User: What chemical problem does a nanobody face on the Peptidase S24/S26A/S26B/S26C domain-containing protein from Aurantimonas sp. 22II-16-19i?

The target sequence is MGYLADGSIVLYSDRHALPLPDMIGQVIVVGLYDGQVLLKRLLRGSEPGLFDLESINGPTLSDRRVEWFSHVDFIIPPWRASQMRLP

The starting nanobody is QVKLEESGGGLVQAGGSLRLSCAASERSASRHPMAWFRQAPGAEREFVAVINSDGDSTYYADSVKGRFTISRDNAKVTVYLQMNNLKREDTAVYFCAVLKLDDTPGYLIARIYWGQGTQVTVSS

This is the structural model for those sequences.
């Protein structure tokens, strides 16, 4: 997963309570315990069970606990995003 | 969870037509975009077409543009795929999907809910 155009819709299907081995170093979808759903590059944090969540266009979130992990399955181009959102 | 049931697949000669249907078990599916994907033997699942919740905006993969038409009937919570001028390359299992946007404001992330698929086989 490389550069993502503004307004693209990232699609995922499976939520895993633990990261799959091939997710480390990749851009994935994560769910945090506060309900946020984010697209981040997943890195190991300073201790087991903690993760660094690296932004493409922003600061890295260090040593976070993550509720669930998912691979990105598909990406829809940006001219679709406004038409696919609920009001 | 949304349950999706596809129908209308089968065997058809090249140049022929089929219409696929997919009914959702939950009324709430009518508020989300719905899509068709397909998976040929030995290949990865690929996007075919998507339609927004209101039914007034559609997008198609280049390989099917002009031949396939996606539509929906929100009263029946059903999405359709009209497939015309079918080619051998269209042989695949076709999957219906609901694209449920997460409740978090400002995010462009959606969860896919898949149907079980319906086989389309195009013979020469």
């Amino acid at each position: 997963m490389g550069y993502l155009a503004d307004g693209s819709i990232v699609l995922y299907s499976d939520r895993h309570a633990l990261p799959l081995p091939d997710m480390i170093g990749q851009v994935i979808v994560v769910g945090l315990y506060d309900g946020q759903v984010l697209l981040k590059r997943l890195l190991r944090g300073s201790e087991p069970g903690l993760f660094d969540l690296e932004s493409i266009n922003g600061p890295t979130l260090s040593d976070r606990r993550v509720e669930w992990f998912s691979h990105v399955d598909f990406i829809i181009p940006p001219w679709r995003a406004s038409q696919m959102r609920l009001p | 969870q949304v349950k999706l049931e596809e129908s209308g697949g089968g065997l058809v000669q090249a140049g022929g037509s089929l219409r696929l249907s997919c009914a959702a078990s939950e009324r709430s599916a009518s508020r989300h975009p719905m899509a068709w994907f397909r998976q040929a033997p030995g290949a990865e699942r690929e996007f075919v077409a998507v339609i927004n919740s209101d039914g007034d905006s559609t997008y198609y993969a280049d390989s099917v543009k002009g031949r396939f038409t996606i539509s929906r009937d929100n009263a029946k919570v059903t999405v359709y795929l009209q497939m015309n001028n079918l080619k051998r390359e269209d042989t695949a299992v076709y999957f219906c999907a609901v694209l449920k946007l997460d409740d978090t404001p400002g995010y462009l992330i959606a969860r896919i809910y898949w149907g079980q698929g319906t086989q389309v086989t195009v013979s020469s």

Model: The site mixes exposed strand backbone, which needs hydrogen-bond partners, with greasy side chains and nearby arginines. A binder must cover the greasy parts without stranding polar groups away from water. Initially, the nanobody's CDR3 loop pairs with the target strand from Val10 to Tyr12, while CDR1 and CDR2 meet the region around the target's Met84. Numbering is sequential along each chain, with no antibody scheme. All structures and outcomes here are computed, with each replacement's effect inferred from a predicted interface rather than measured.

User: What does changing the nanobody's aspartate 102 to threonine do? This CDR3 residue forms a salt bridge with the target's Arg15, hydrogen-bonds to Tyr12 and rests against Val37.

Model: Predicted affinity is about the same, so the start remains the running best. Threonine keeps no steady contact, but the pose shifts and the nanobody gains contacts with the target's Met84 and Leu86, which may offset the loss.

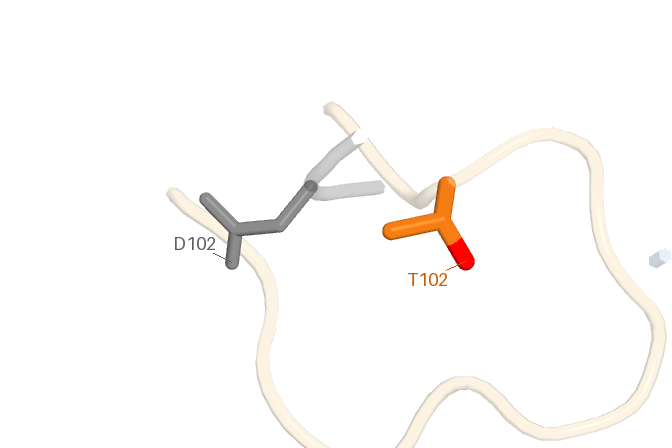
Aspartate 102 to threonine, with the old binder overlaid on the new pose and no target residue near enough to draw; close-ups show old side chains gray, new ones orange and target residues blue. Dashes in these pictures mark polar contacts in a single prediction; the text follows the consensus of the predictions, so the two can differ.

User: What about leucine 101 to lysine with tyrosine 107 to aspartate, both in CDR3? The leucine grazes the target's Leu86, and the tyrosine has no stable partner.

Model: The pair is expected neither to help nor to hurt, and is set aside. Neither new residue settles against the target, so both charges can probably stay in water.

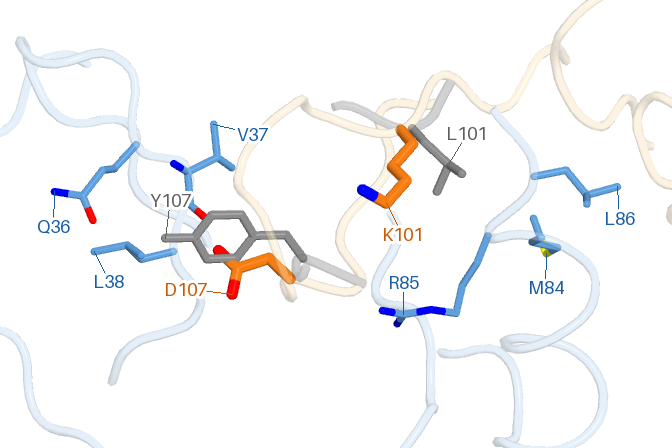
Leucine 101 to lysine and tyrosine 107 to aspartate, with target residues Gln36 to Leu38 and Met84 to Leu86.

User: Suppose tyrosine 107 to aspartate comes with arginine 111 to histidine. The arginine lies against the target's Tyr12 and similarly charged Arg15, and hydrogen-bonds to Ser13's backbone.

Model: Predicted affinity hardly moves, and the start stays. Histidine contacts Tyr12 and Ser13, while the aspartate brushes the target's Leu39. Relief from charge repulsion may balance the lost hydrogen bond.

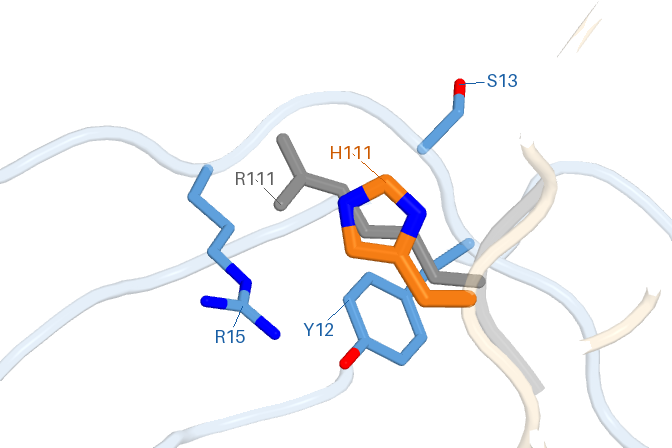
Arginine 111 to histidine, with the target's Tyr12, Ser13 and Arg15.

User: And proline 33 to phenylalanine with alanine 110 to methionine? The CDR1 proline touches the target's Met84, and the CDR3 alanine makes backbone hydrogen bonds with Val10 and Tyr12.

Model: This step is predicted to stabilize the complex and becomes the running best. Phenylalanine reaches the target's Met84, Leu86 and Pro87. Methionine keeps the backbone bonds and covers Ile9 and Leu11. Burying more nonpolar surface probably helps, though this step cannot divide the credit.

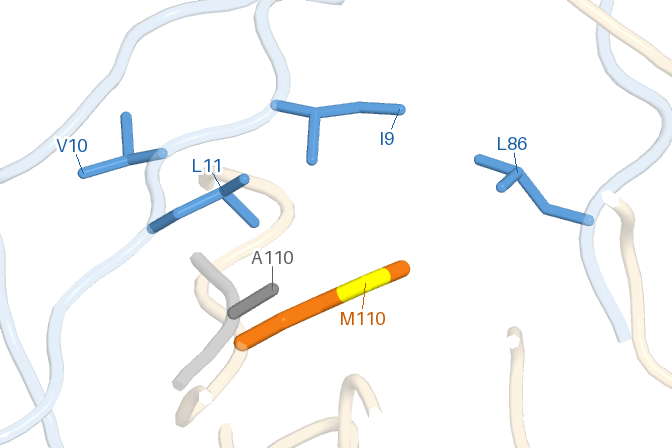
Alanine 110 to methionine, with the target's Ile9, Val10, Leu11 and Leu86.

User: From there, how does serine 53 to threonine fare with leucine 99 to phenylalanine? The CDR2 serine skims the target's Pro87, and the CDR3 leucine sits against Leu11.

Model: Predicted affinity is lower, so both are dropped. Threonine has no steady partner, and phenylalanine contacts the target's Leu11 and Leu86. The nanobody's Ile112 loses the target's Phe74, perhaps because the larger ring disturbs nearby packing.

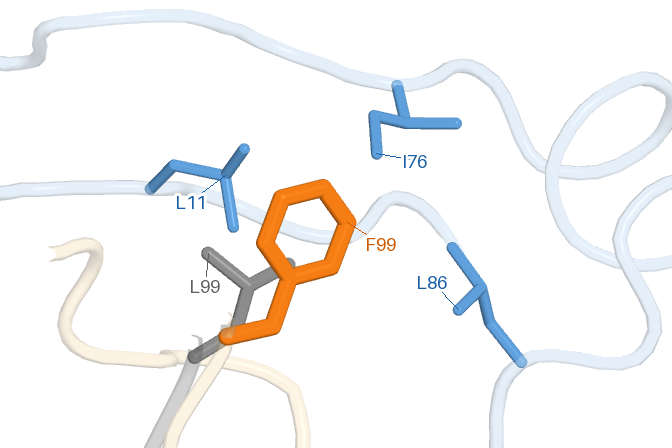
Leucine 99 to phenylalanine, with the target's Leu11, Ile76 and Leu86.

User: In CDR2, Asn52 hydrogen-bonds to the backbone of the target's Arg85. What happens with asparagine 52 to tyrosine?

Model: It is predicted to destabilize the complex greatly and is discarded. Tyrosine bonds to the target backbone from Met84 to Leu86, but the nanobody's Leu99, Ile109 and Ile112 lose contact with the target's Leu11, Val29 and Tyr12, respectively. Accommodating the ring may pull CDR3 out of position.

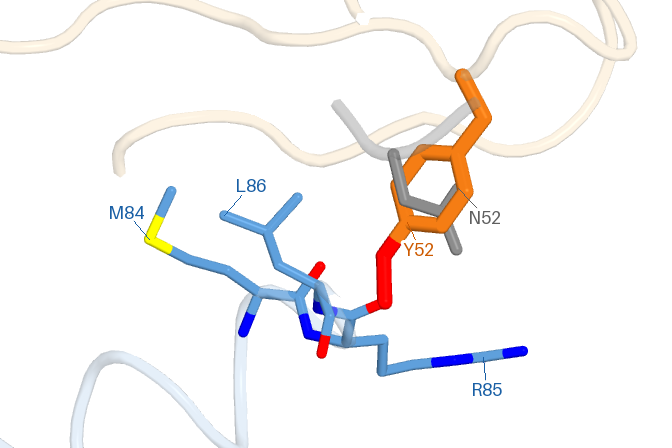
Asparagine 52 to tyrosine, with the target's Met84, Arg85 and Leu86.

User: Consider tyrosine 107 to phenylalanine with leucine 108 to phenylalanine. The tyrosine now touches the target's Leu39, while the leucine contacts Ile9 and Leu86 and pairs with Val10's backbone.

Model: The combination is expected to hurt, leaving the running best unchanged. The rings keep those contacts and add the target's Leu4, Gly7 and Ser8, although the nanobody's Leu99 loses the target's Leu11. The contacts offer no clear explanation.

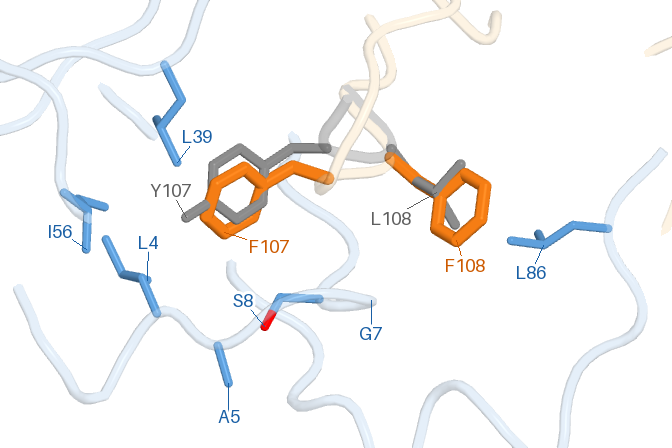
Tyrosine 107 to phenylalanine and leucine 108 to phenylalanine, with target residues including Leu4, Gly7, Ser8 and Leu39.

User: What of leucine 99 to asparagine and leucine 108 to asparagine, at the positions touching the target's Leu11, Ile9 and Leu86?

Model: Predicted affinity falls, and neither is kept. Asn99 has no steady contact, and Asn108 retains only its backbone pairing with the target's Val10. The nanobody's Met110 also leaves the target's Leu11. Polar amides are probably poor covers for this greasy surface.

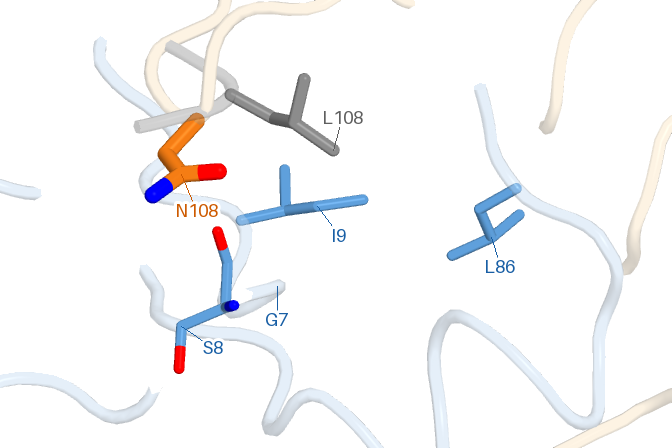
Leucine 108 to asparagine, with the target's Gly7, Ser8, Ile9 and Leu86.

User: How about asparagine 52 to tryptophan with isoleucine 112 to lysine? The asparagine bonds to the target's Arg85 backbone. The CDR3 isoleucine nestles among Leu11, Tyr12 and Phe74 and pairs with Tyr12's backbone.

Model: Predicted affinity is far lower, and the pair is dropped. No reliable pose emerges, so new contacts cannot be read. Either bulk at 52, as with tyrosine, or a charge among nonpolar groups could be responsible.

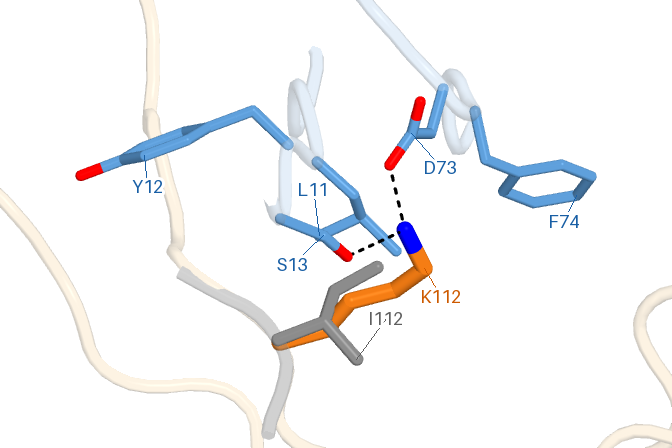
Isoleucine 112 to lysine, with target residues including Leu11, Tyr12 and Phe74.

User: Within CDR3, what about aspartate 103 to serine and proline 105 to aspartate? Asp103 just reaches the target's Gly35, and Pro105 has no lasting contact.

Model: Together they are expected to help, and both enter the running best. Serine rests on the target's Val37 and hydrogen-bonds to its backbone, as the nanobody's Thr104 gives up its own bond there. Asp105 grazes the target's Leu38. The loop may sit more comfortably, but neither replacement is isolated.

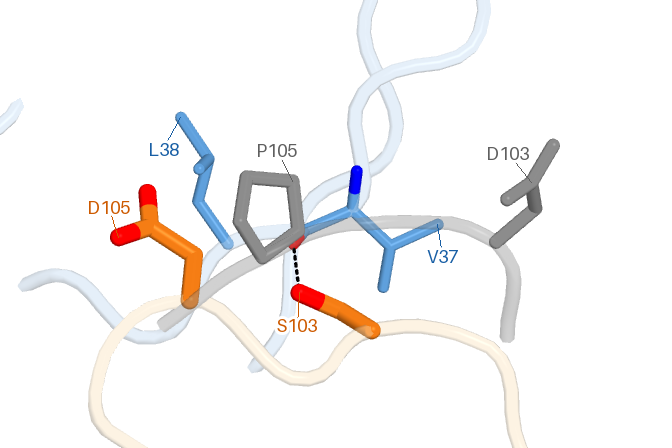
Aspartate 103 to serine and proline 105 to aspartate, with the old binder overlaid on the new pose beside the target's Val37 and Leu38.

User: Neither Ser53 nor Ser57 in CDR2 now holds the target steadily. What do serine 53 to aspartate and serine 57 to arginine do?

Model: They leave predicted affinity essentially level and are not carried forward. Aspartate skims the target's Pro87, and arginine lies against Trp79 and Gln83. These contacts may be too exposed to add much.

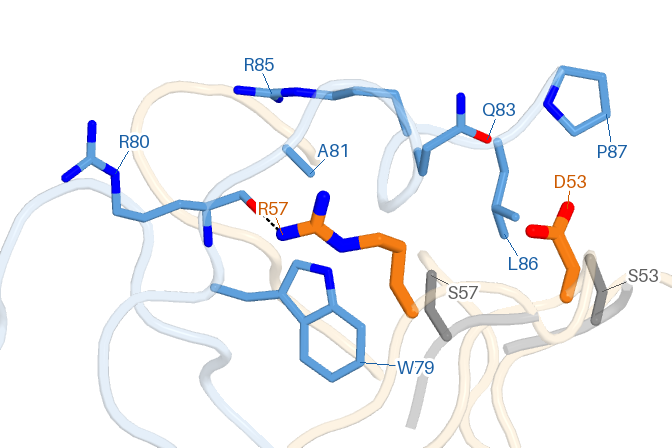
Serine 53 to aspartate and serine 57 to arginine, with target residues including Trp79, Gln83 and Pro87.

User: And threonine 58 to tyrosine with tyrosine 107 to alanine? The CDR2 threonine has no stable partner, while Tyr107 touches the target's Val10 and Leu39.

Model: No real change in stability is predicted, so the running best stands. The new tyrosine brushes the target's Gln83 and Met84, and alanine loses the old ring's contacts. That ring seems dispensable, unless the replacements compensate for each other.

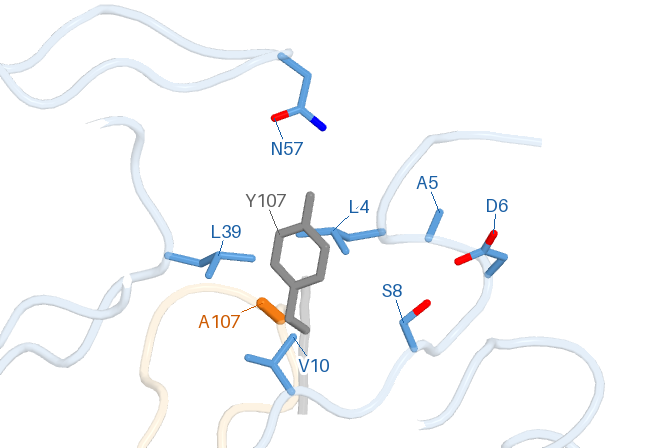
Tyrosine 107 to alanine, with target residues including Leu4, Val10 and Leu39.

User: What follows from serine 103 to leucine with glycine 106 to arginine? The serine bonds to the target's Val37 backbone, and the CDR3 glycine pairs with Gly7's.

Model: These are predicted to destabilize the complex and are left behind. Leucine only skims the target from Gly35 to Val37, without the hydrogen bond. Arginine keeps the Gly7 pairing and reaches Asp6 and Asn57's backbone. Losing either serine's fit or glycine's flexibility could be the cost.

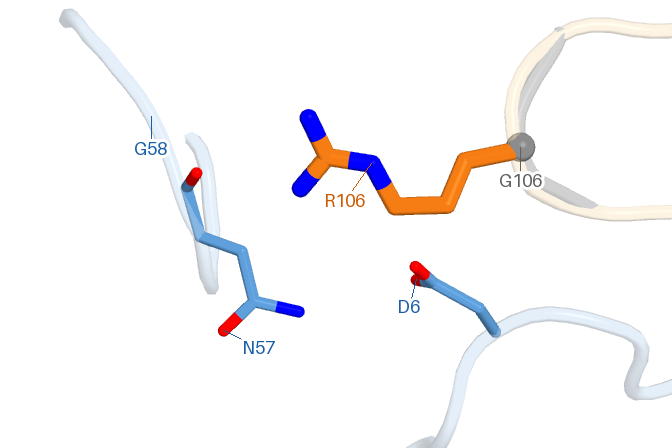
Glycine 106 to arginine, with the target's Asp6, Asn57 and Gly58.

User: Phe33 currently contacts the target's Met84 and Leu86. What about phenylalanine 33 to proline, restoring the starting residue?

Model: Predicted affinity is higher, making this the running best. Proline touches the target's Leu86. The nanobody's Phe47 and Ser57 now engage the target's Met84, and its Val50 meets Leu86, although its Leu99 leaves Leu11. The smaller residue may let its neighbors approach. This also suggests that Met110 drove the earlier gain, though the surrounding sequence has since changed.

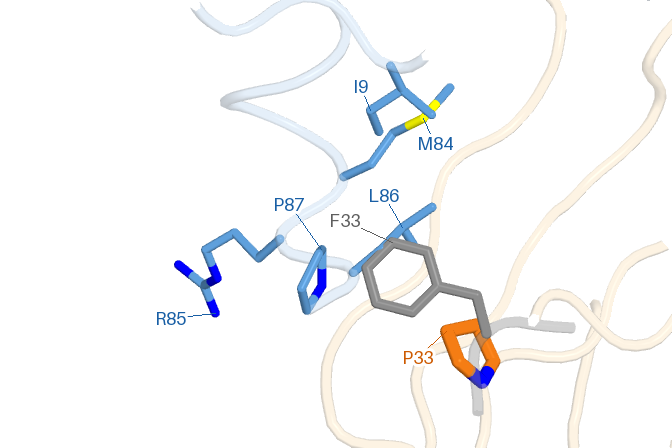
Phenylalanine 33 to proline, with the target's Ile9 and Met84 to Pro87.

User: How do aspartate 102 to tyrosine and isoleucine 112 to threonine fare? The aspartate engages the target's Tyr12, Arg15 and Val37, and the isoleucine Leu11, Tyr12 and Phe74.

Model: They are expected to hurt and are not adopted. Tyrosine keeps only Val37, and threonine only the backbone pairing with Tyr12. Since losing the salt bridge was tolerated earlier, lost packing at 112 is the likelier cause, though unproven.

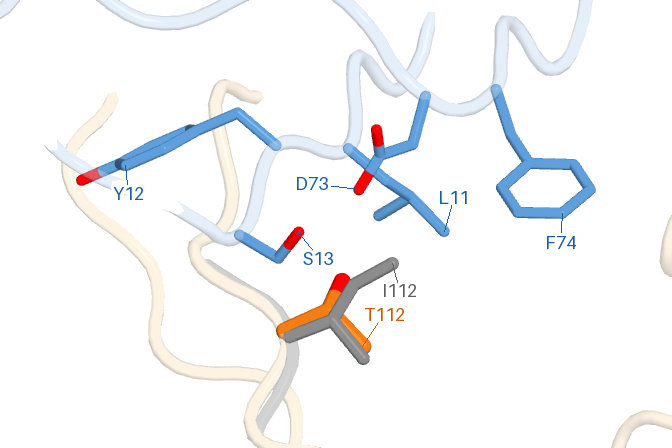
Isoleucine 112 to threonine, with target residues including Leu11, Tyr12 and Phe74.

User: What about leucine 101 to isoleucine with leucine 108 to phenylalanine? Both leucines touch the target's Pro87, and Leu108 also covers Ile9 and pairs with the Ser8 and Val10 backbone.

Model: Predicted affinity is much the same, so the leucines stay. Those contacts persist, and phenylalanine adds the target's Gly7. A ring at 108 thus seems tolerable here, and the earlier loss may depend on its partner replacement or surroundings.

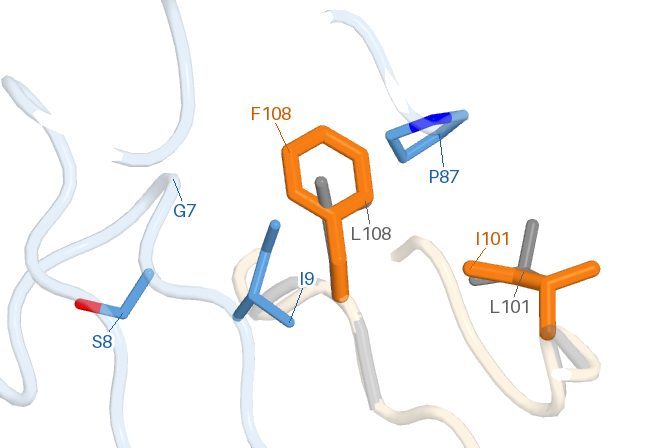
Leucine 101 to isoleucine and leucine 108 to phenylalanine, with the target's Gly7, Ser8, Ile9 and Pro87.

User: Suppose serine 103 to leucine accompanies arginine 111 to lysine. The serine holds the target's Val37, and the arginine meets Tyr12, Ser13 and Arg15.

Model: Lower affinity is predicted, and the running best is unchanged. Lysine keeps arginine's partners, while leucine bonds to Val37 through its backbone but loses the packing. Both variants carrying Leu103 fare worse, which suggests a preference for serine without isolating it.

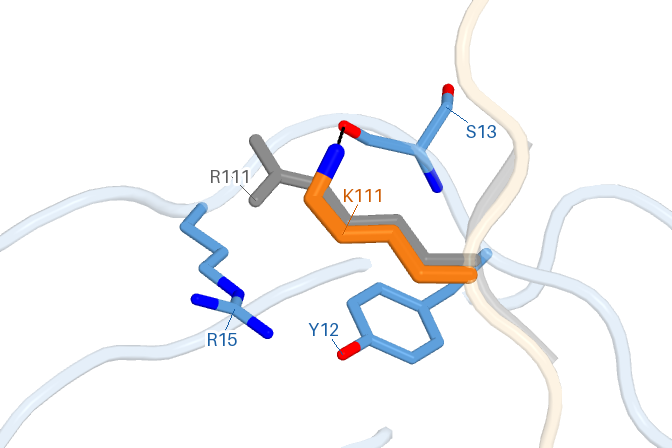
Arginine 111 to lysine, with the target's Tyr12, Ser13 and Arg15.

User: And isoleucine 109 to aspartate? This CDR3 side chain sits among the target's Tyr12, Val29, Val37, Leu38 and Leu39.

Model: The replacement is predicted to destabilize the complex severely and is discarded. No trustworthy pose remains. Aspartate would probably remove the hydrophobic fit and bury a charge where nothing can offset it.

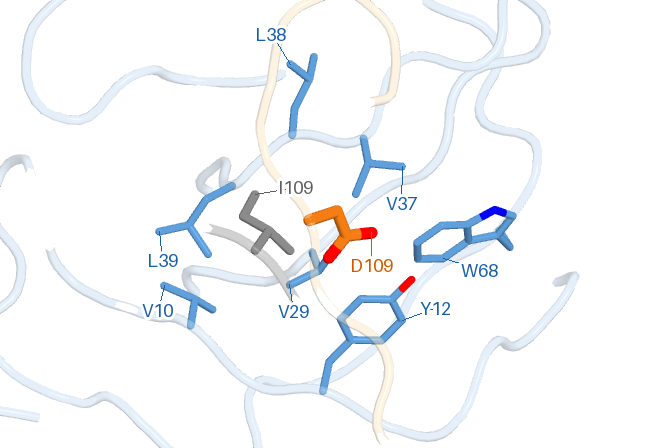
Isoleucine 109 to aspartate, with the variant overlaid on the earlier pose among target residues including Tyr12, Val29 and Val37 to Leu39.

User: Which design is best overall?

Model: It carries alanine 110 to methionine, aspartate 103 to serine and proline 105 to aspartate, with Pro33 restored. Its predicted affinity is far higher than the start's, and its interface is modelled with confidence.

Its sequence is QVKLEESGGGLVQAGGSLRLSCAASERSASRHPMAWFRQAPGAEREFVAVINSDGDSTYYADSVKGRFTISRDNAKVTVYLQMNNLKREDTAVYFCAVLKLDSTDGYLIMRIYWGQGTQVTVSS

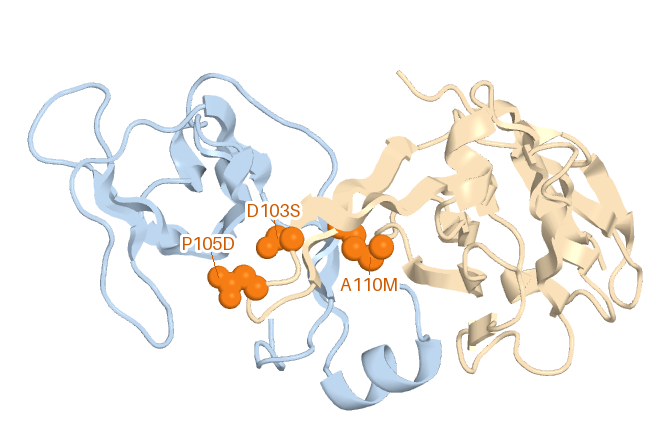
The whole final complex, with the target pale blue, the binder pale orange and side chains that differ from the start as orange spheres.

User: What does this target want from a binder?

Model: The predictions favor a CDR3 that pairs its backbone with the target from Gly7 to Tyr12 and presents nonpolar side chains along it. The nanobody's Ile109 fills the pocket around the target's Val29 and Val37, and Leu108 and Met110 cover the target's Ile9, with Met110 also on Leu11. Ile112 and the framework's Phe37 and Trp114 meet the target's Phe74.

Around that core, they favor a small hydrogen-bonding residue at binder position 103, alongside Asp105, and compact proline at 33 near the target's Leu86. Binder positions 53, 57, 58, 101 and 107 appear more forgiving. The predictions argue against a charge at 109, large rings at 52 and, less directly, polar side chains at 99, 108 and 112.